The target was a YqcC-like domain-containing protein from Erwiniaceae, modelled with the sequence: MSREQQIQERLLAIESLLKQAGLWQSVAPNSEAFTSTEPFCLDTMTPLQWLQWVFLPRMQALLDAAAPLPVALAIGPYYEVWLEGEIPERAALLHRLNAFDQLFESPN

The starting binder was an antibody Fv with the sequences: VH: QVQLVQSGAEVKKPGASVKVSCKAFGYTFTDHSIHWVRQAPGQGLEWVGWILPKNGLTKYAQKFQGRVTMTRDTSISTAYMELSRLRSDDTAVYYCARLDYDGFILYLDVWGQGTMVTVSS VL: DIQMTQSPSSVSASVGDRVTIACRASQDLGIGLNWYQQRPGKAPQLLIYAASTLQSGVPSRFSGSGSGTDFTLTINSLQPEDFATYYCQQQNPLFSTFGGGTKLEIK

The two are predicted to dock like this:
């Protein structure tokens, strides 16, 4: 299985978890939220908003265009501390984010 | 050239306040958060907090909550940190640093020269 | 809430030696670990980010490795200008945590 296929599968795993857990939002953030220059749009979006409306679409767009993928990625550790509130699916979500990050762990 | 230039050394008495400035050069000031980090003599680095210059949003380490105020003036590309009710253990060099990132990895790539704040009776 | 432990706290070495500094995080950081160098009387400077990526202008004798909770900074062929204190650091969107530092002294 190609790396791109593995990335696609793990993007779907994150999306499927969010939908099954009732965390997939039907209303996008205001258009102004997307103009943030902060990492993770931390001034304008919640962790779940950024994941659904910025990260997943951006990764999918890169795959669809066969564009260069990020060289390095570590979003799981950031979500460990950034994800606010208590949600029953916290552990499952972090597991999927960590699994996604592993596709970007390069020994070289 | 990207640079952060801080205000000069300060000597204060316990109970006073100090306001340190950090002027940014060579980049768009509103595109990067400014972090403040202090270092007591002979000690390690201690994170104080950050400010987002675009909108003034701040986050402070719990230890400083209630005593620190971070502000900025975007018209002169300058960030400020004010620490009130000073005590002798606030004696330290105070640094400002710019946050940058590569992909989703965050780091402090440019540091000011530091401002020595001495609190003594 | 994240703790960073460096070892050793200090080390003495000679010019030309290979020096290794360890950093342990209380939480899995993936590769999200940075290293800073602070020469005496100077501000810290970014040395390495993302565990192993050298900042521009950093000599190739510096290298970083590790992931998860265990990270290493290595200096091959120590030079006189490498006399400094080295700090590991995690940086997330909410806060920063520094290790206690490792002071490298030239014999």
């Amino acid at each position: 299985m190609s790396r791109e296929q593995q990335i696609q599968e793990r993007l779907l795993a994150i999306e499927s978890l969010l939908k099954q857990a009732g965390l997939w939002q039907s209303v996008a953030p205001n258009s102004e939220a997307f103009t943030s220059t902060e990492p993770f749009c931390l001034d304008t979006m919640t962790p779940l908003q950024w994941l659904q409306w910025v990260f997943l679409p951006r990764m999918q767009a890169l795959l669809d265009a066969a564009a260069p993928l990020p060289v390095a990625l570590a979003i799981g550790p950031y979500y460990e501390v950034w994800l606010e509130g208590e949600i029953p699916e916290r552990a499952a979500l972090l597991h999927r984010l960590n699994a996604f990050d592993q596709l970007f762990e390069s020994p070289n | 050239q990207v640079q952060l230039v801080q205000s000069g050394a300060e000597v204060k008495k316990p109970g006073a306040s100090v306001k340190v400035s950090c002027k940014a050069f060579g980049y768009t000031f509103t595109d990067h958060s400014i972090h403040w980090v202090r270092q007591a003599p002979g000690q390690g680095l201690e994170w104080v907090g950050w400010i987002l210059p675009k909108n003034g949003l701040t986050k402070y380490a719990q230890k400083f909550q209630g005593r620190v105020t971070m502000t900025r003036d975007t018209s002169i590309s300058t960030a400020y940190m004010e620490l009130s009710r000073l005590r002798s253990d606030d004696t330290a060099v105070y640094y400002c640093a710019r946050l940058d990132y590569d992909g989703f990895i965050l780091y402090l790539d440019v540091w000011g020269q530091g401002t020595m704040v001495t609190v003594s009776s | 809430d994240i703790q960073m432990t460096q070892s050793p706290s200090s080390v003495s070495a000679s010019v030309g030696d290979r020096v290794t500094i360890a950093c342990r995080a209380s939480q899995d950081l993936g590769i999200g670990l940075n290293w800073y160098q602070q020469r005496p009387g100077k501000a810290p400077q970014l040395l390495i980010y993302a565990a192993s990526t050298l900042q521009s202008g950093v000599p190739s004798r510096f290298s970083g490795s590790g992931s998860g909770t265990d990270f290493t900074l290595t200096i091959n062929s120590l030079q006189p200008e490498d006399f400094a204190t080295y700090y590991c650091q995690q940086q997330n969107p909410l806060f920063s945590t520094f290790g206690g530092g490792t002071k490298l002294e030239i014999k």

Heavy- and light-chain residues carry the prefixes H: and L:, and target residues have none. Numbering runs sequentially along each chain and follows no antibody scheme. All structures and effects were computed, and none was confirmed by experiment.

The site combined a loop running from Thr37 to Asp43 with a largely hydrophobic, mostly helical surface that included Trp50, Phe55, Ile75, Tyr78, Val81 and Trp82. In the starting complex, CDR-H2 faced the loop, CDR-H3 reached among the hydrophobic residues, and CDR-L3 lay across Tyr78 and Val81. Each mutant was compared with the parent sequence, meaning the best design up to that point.

## Mutant 1: H:F104Y

By the model's reckoning, the H:F104Y variant was a stronger binder than the parent sequence. In CDR-H3, the phenylalanine had nestled among Phe40, Trp50, Phe55, Leu73 and Ile75. Tyrosine kept these neighbours, reached Met59 and Pro70, and hydrogen-bonded to Arg58, although a backbone bond to Tyr78 was lost. The hydroxylated ring probably filled the pocket more completely. The mutation was carried forward.

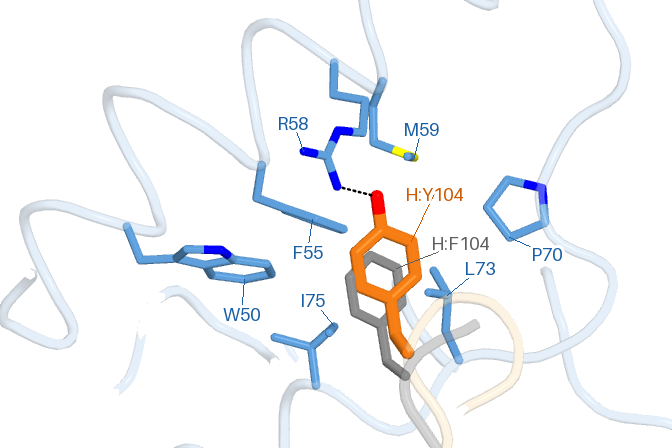
H:F104Y among Trp50, Phe55, Arg58, Met59 and Pro70, with the old side chain gray, the new one orange and target residues blue. Here and below, any dashes link polar atoms that lie close in one sampled model; the description keeps to bonds found in a majority of the models.

## Mutant 2: L:L29V and L:Q91L

For binding to the target, L:L29V with L:Q91L was predicted to be detrimental. Residue L:29, in CDR-L1, only grazed the target in either form. In CDR-L3, leucine lacked the backbone hydrogen bond that L:Gln91 had made to Tyr78, and H:Leu106 also lost its packing there. A looser hold on Tyr78 was a plausible cause, and neither mutation was kept.

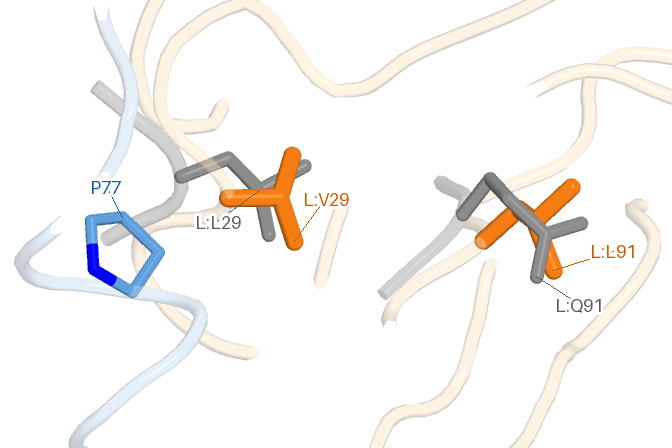
L:L29V and L:Q91L, shown with target Pro77.

## Mutant 3: L:I31V and L:G32A

Applied together, L:I31V and L:G32A yielded a tighter predicted binder. In CDR-L1, the shorter L:Val31 gave up Ala72 but still met Glu105. Whereas L:Gly32 had only brushed Ala74, alanine rested against Tyr78. Its methyl group may have filled a small gap beside the ring, though the two effects were not separated. Both mutations entered the parent sequence.

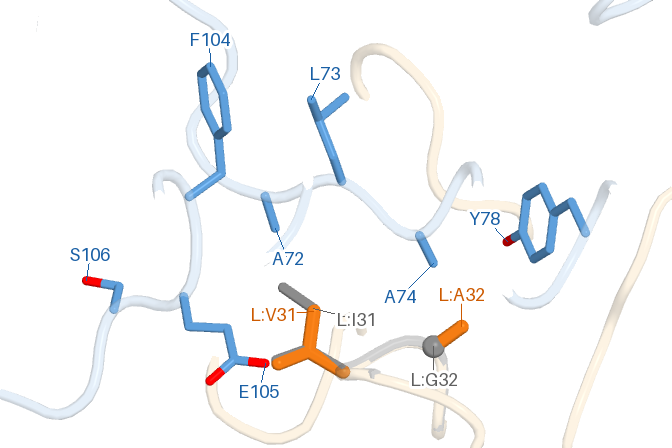
L:I31V and L:G32A near target Ala72, Ala74, Tyr78 and Glu105.

## Mutant 4: L:N92Y

The prediction for L:N92Y was a large setback. Tyrosine retained the asparagine's contacts with Tyr78 and Val81 and added Pro77, but L:Ala32 parted from Tyr78 and L:Leu94 from Trp82. The ring seemed to fit into CDR-L3 only at its neighbours' expense, and asparagine was retained.

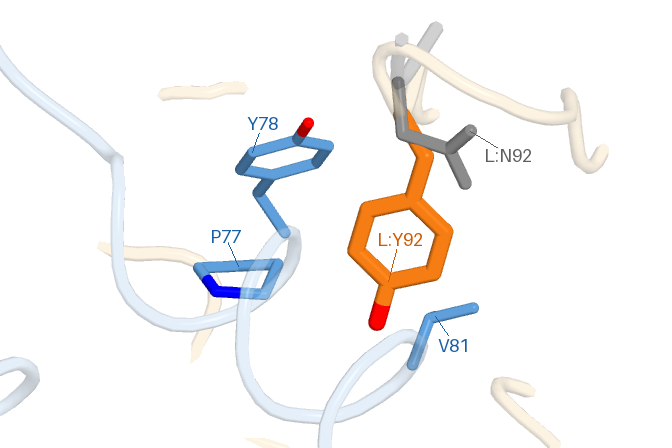
L:N92Y beside target Pro77, Tyr78 and Val81.

## Mutant 5: L:G30Y

The model rated the L:G30Y variant a weaker binder than the parent sequence. This CDR-L1 glycine had scarcely reached Pro77, whereas tyrosine lay against Pro77, Asp101, Gln102 and Glu105. The added contacts did not explain the decline; perhaps the loop needed the backbone freedom of glycine, which was kept.

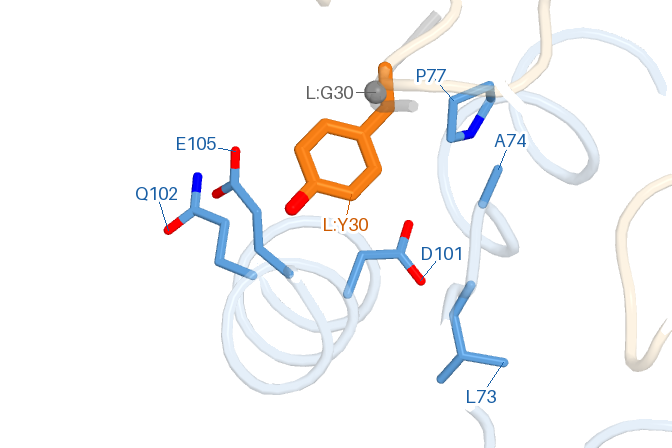
L:G30Y with target Pro77, Asp101, Gln102 and Glu105.

## Mutant 6: H:L52I and L:P93L

For modelled binding, H:L52I with L:P93L was beneficial. Residue H:52, in CDR-H2, touched Glu38 before and after. In CDR-L3, leucine preserved the proline's contacts with Phe40 and Tyr78 and exchanged Leu42 for Pro39 and Trp82, while H:Asp31 and H:Tyr101 gained hydrogen bonds to Thr37. A nonpolar bridge between the target's loop and helix may have helped, but neither mutation was tested alone. Both were carried forward.

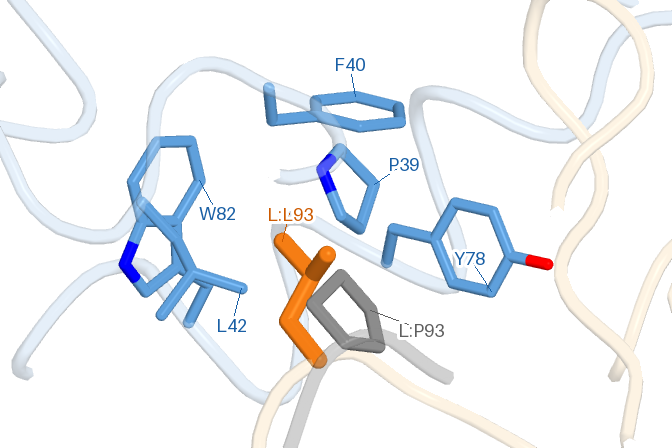
L:P93L among target Pro39, Phe40, Leu42, Tyr78 and Trp82.

## Mutant 7: H:I105L and L:N92E

Introducing H:I105L and L:N92E yielded a far looser predicted binder. In CDR-H3, leucine settled against Ala72 and Leu73, which isoleucine had only skimmed. Glutamate at L:92 kept Val81 but lost Tyr78, from which L:Ala32 also withdrew. A charge beside this hydrophobic patch may have been costly. The pair was discarded.

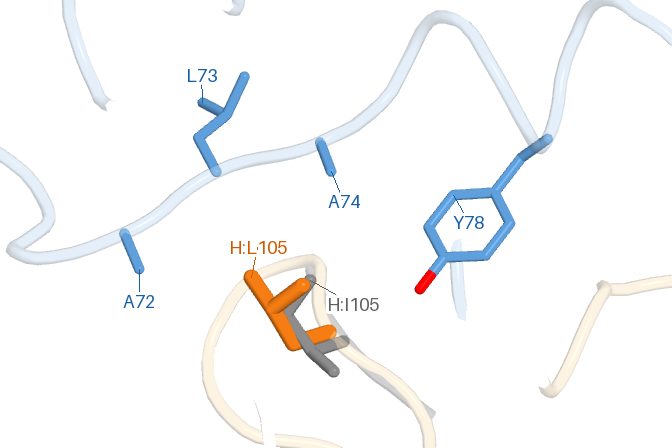
H:I105L near target Ala72, Leu73, Ala74 and Tyr78.

## Mutant 8: H:Y104F and L:F95L

The computed result for H:Y104F with L:F95L was a large setback. Restoring phenylalanine at H:104 removed contacts with Phe40, Met59 and Pro70, and leucine at L:95 hardly reached Val81, against which the CDR-L3 ring had rested. Hydrophobic packing thus thinned in both chains, and either loss could have mattered. The parent sequence stood.

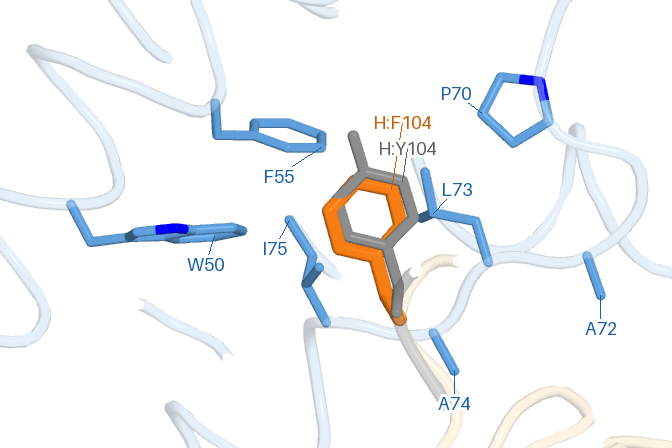
H:Y104F among target Trp50, Phe55, Pro70, Leu73 and Ile75.

## Mutant 9: L:Q91F and L:N92F

By the model's estimate, the variant carrying L:Q91F and L:N92F bound far more weakly than the parent sequence. L:Phe91 made no stable target contact, and L:Phe92 traded Tyr78 for Pro77. The backbone hydrogen bonds to Tyr78 from L:91 and H:Leu106 both disappeared, suggesting that the adjacent rings distorted the loops around it. Neither was kept.

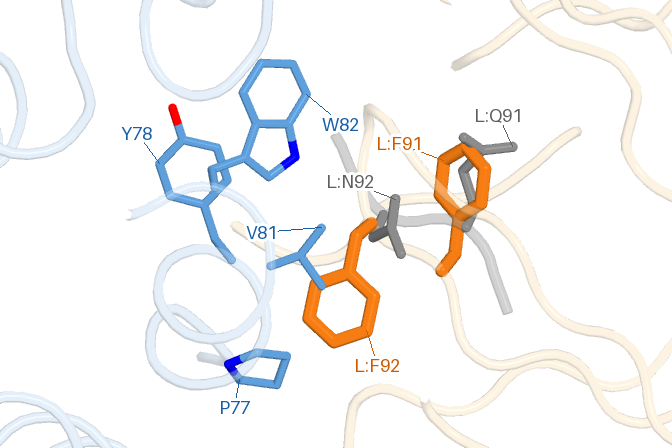
L:Q91F and L:N92F with target Pro77, Tyr78, Val81 and Trp82.

## Mutant 10: H:S33W

For predicted binding, H:S33W was strongly detrimental. The CDR-H1 serine had made only glancing contact with Glu38, whereas tryptophan hydrogen-bonded to it and leaned on Pro39 and Leu42. However, H:Asp31 lost Thr37 and H:Ile52 lost Glu38. The bulky indole may have shifted the target loop, at a cost that even a new salt bridge between H:Lys54 and Glu38 did not repay. Serine was retained.

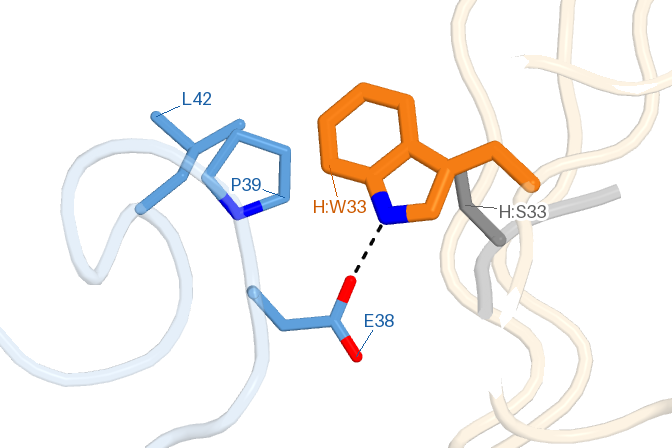
H:S33W beside target Glu38, Pro39 and Leu42.

## Mutant 11: L:L94F

L:L94F, applied to the parent sequence, yielded a looser binder in the model. The CDR-L3 leucine had contacted Val81, and phenylalanine added Leu42 and Trp82, while H:Tyr104 lost Met59. These changes offered no clear explanation, and the mutation was dropped.

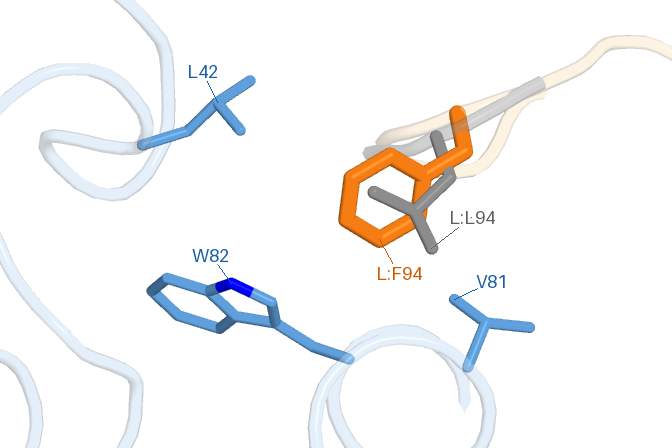
L:L94F with target Leu42, Val81 and Trp82.

## Mutant 12: L:L29I and L:F95L

L:L29I with L:F95L amounted to a large predicted setback. Isoleucine sat more closely against Pro77, and L:Leu95 still met Val81, but heavy-chain interactions with Thr37, Pro39 and Ile75 were lost. Both mutants containing L:F95L fared very poorly, which suggested, without isolating it, a preference for the aromatic ring. Neither mutation was adopted.

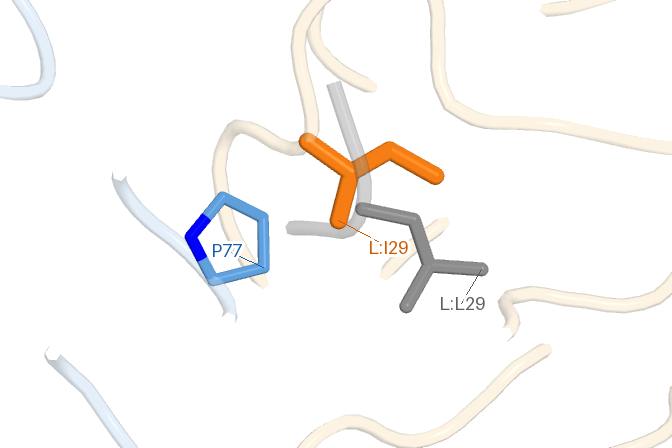
L:L29I beside target Pro77.

## Mutant 13: L:N92L and L:L93P

By the model's reckoning, the variant with L:N92L and L:L93P was about as good a binder as the parent sequence. L:Leu92 kept Val81 and exchanged Tyr78 for Pro77, while the restored proline regained Leu42 in place of Pro39 and Trp82. Neither L:Asn92 nor L:Leu93 therefore appeared indispensable, although one mutation may have offset the other. The parent sequence was left unchanged.

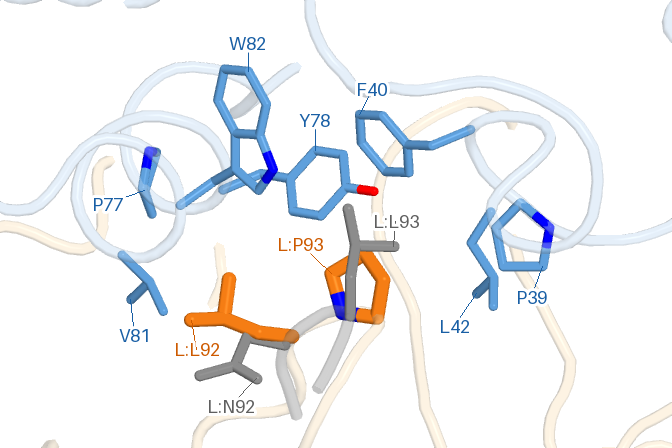
L:N92L and L:L93P among target Phe40, Leu42, Pro77, Tyr78 and Val81.

## Mutant 14: L:Q91W

For binding to the target, L:Q91W was computed to be highly detrimental. Tryptophan only grazed Tyr78, the backbone hydrogen bond vanished, and L:Asn92 lost its contact with the same residue. Leucine and phenylalanine had also forfeited this bond, so glutamine probably supported a loop shape that hydrophobic replacements did not. It remained in place.

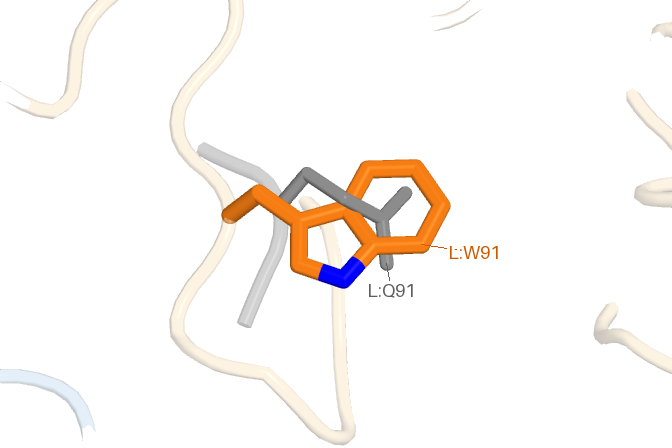
L:Q91W, with no target residue close enough to be drawn.

## Mutant 15: H:D31Q and H:L106Y

Together, H:D31Q and H:L106Y yielded a looser predicted binder. In CDR-H1, glutamine lost the aspartate's packing and backbone hydrogen bond with Thr37. In CDR-H3, tyrosine kept Pro39 and gained Phe40, but surrendered both packing and hydrogen bonding with Tyr78. Either loss might have outweighed the new CDR-H2 contacts with Asp43, and the pair was set aside.

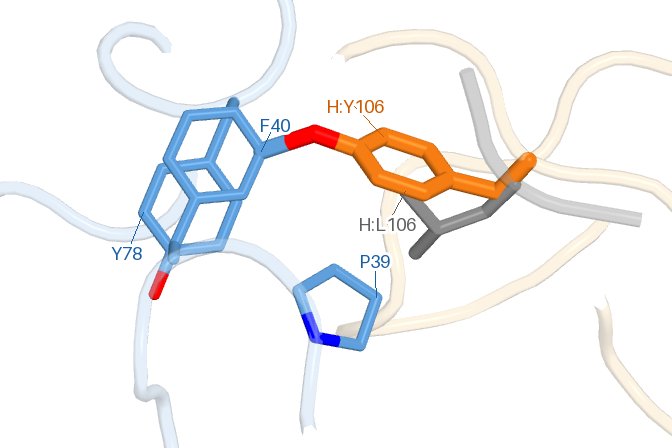
H:L106Y near target Pro39, Phe40 and Tyr78.

## Mutant 16: H:I105Y and L:Q27W

The prediction for H:I105Y with L:Q27W was a large setback. Both original residues had been marginal to the interface. H:Tyr105 now hydrogen-bonded to the backbone of Ala72 and Leu73, and L:Trp27, in CDR-L1, lay against Glu80, while H:Tyr101 lost its bond to Thr37. The contacts did not account for so steep a decline. Neither mutation was kept.

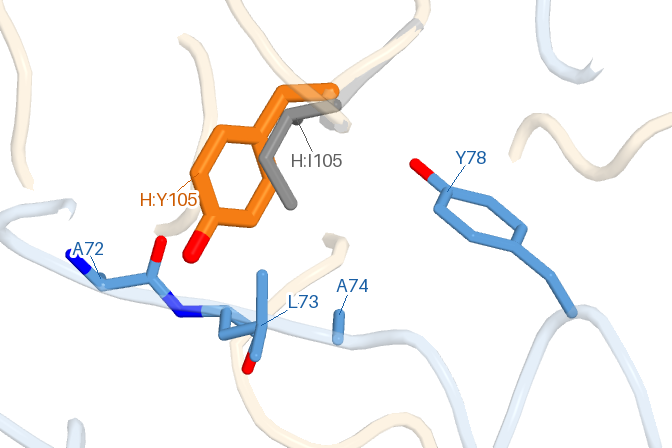
H:I105Y beside target Ala72, Leu73, Ala74 and Tyr78.

## The design and the target's preferences

The best design overall was mutant 6, which carried H:L52I, H:F104Y, L:I31V, L:G32A and L:P93L. It was predicted to bind far better than the starting Fv, and its interface was modelled with confidence.

Its sequences were: VH: QVQLVQSGAEVKKPGASVKVSCKAFGYTFTDHSIHWVRQAPGQGLEWVGWIIPKNGLTKYAQKFQGRVTMTRDTSISTAYMELSRLRSDDTAVYYCARLDYDGYILYLDVWGQGTMVTVSS VL: DIQMTQSPSSVSASVGDRVTIACRASQDLGVALNWYQQRPGKAPQLLIYAASTLQSGVPSRFSGSGSGTDFTLTINSLQPEDFATYYCQQQNLLFSTFGGGTKLEIK

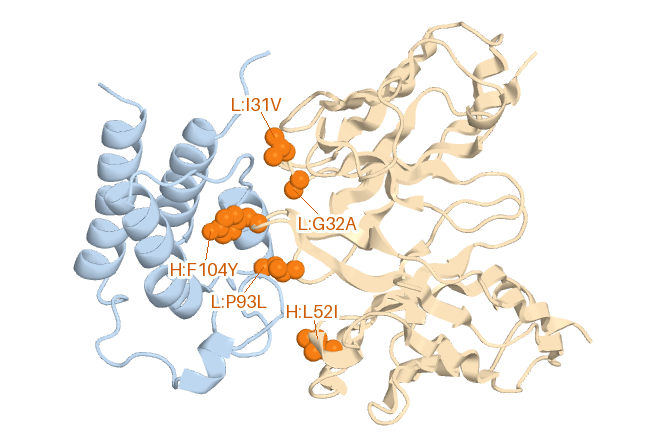
The whole final complex, with the target pale blue, the binder pale orange and side chains that differ from the start as orange spheres.

The predictions favored a binder that filled the pocket lined by Trp50, Phe55 and Met59 and closely surrounded Tyr78. The pocket preferred tyrosine to phenylalanine at H:104, the only gain traced to a single mutation. Packing was the likelier reason, since the Arg58 hydrogen bond did not persist. Around Tyr78, the favored arrangement combined backbone hydrogen bonds from L:Gln91 and H:Leu106 with a small alanine at L:32, asparagine at L:92 and leucine at L:93, although leucine and proline together served about as well at the last two positions. L:Leu94 and L:Phe95 gave Val81 a nonpolar cover, while H:Asp31, H:Lys54 and H:Tyr101 held Thr37 through hydrogen bonds.

The predictions disfavored hydrophobic replacements at L:91, aromatic or acidic residues at L:92 and leucine at L:95, though part of this evidence came from paired mutations. They also disfavored the aromatic rings tried at L:30, L:94 and H:33, each of which touched more of the target yet lowered the predicted binding.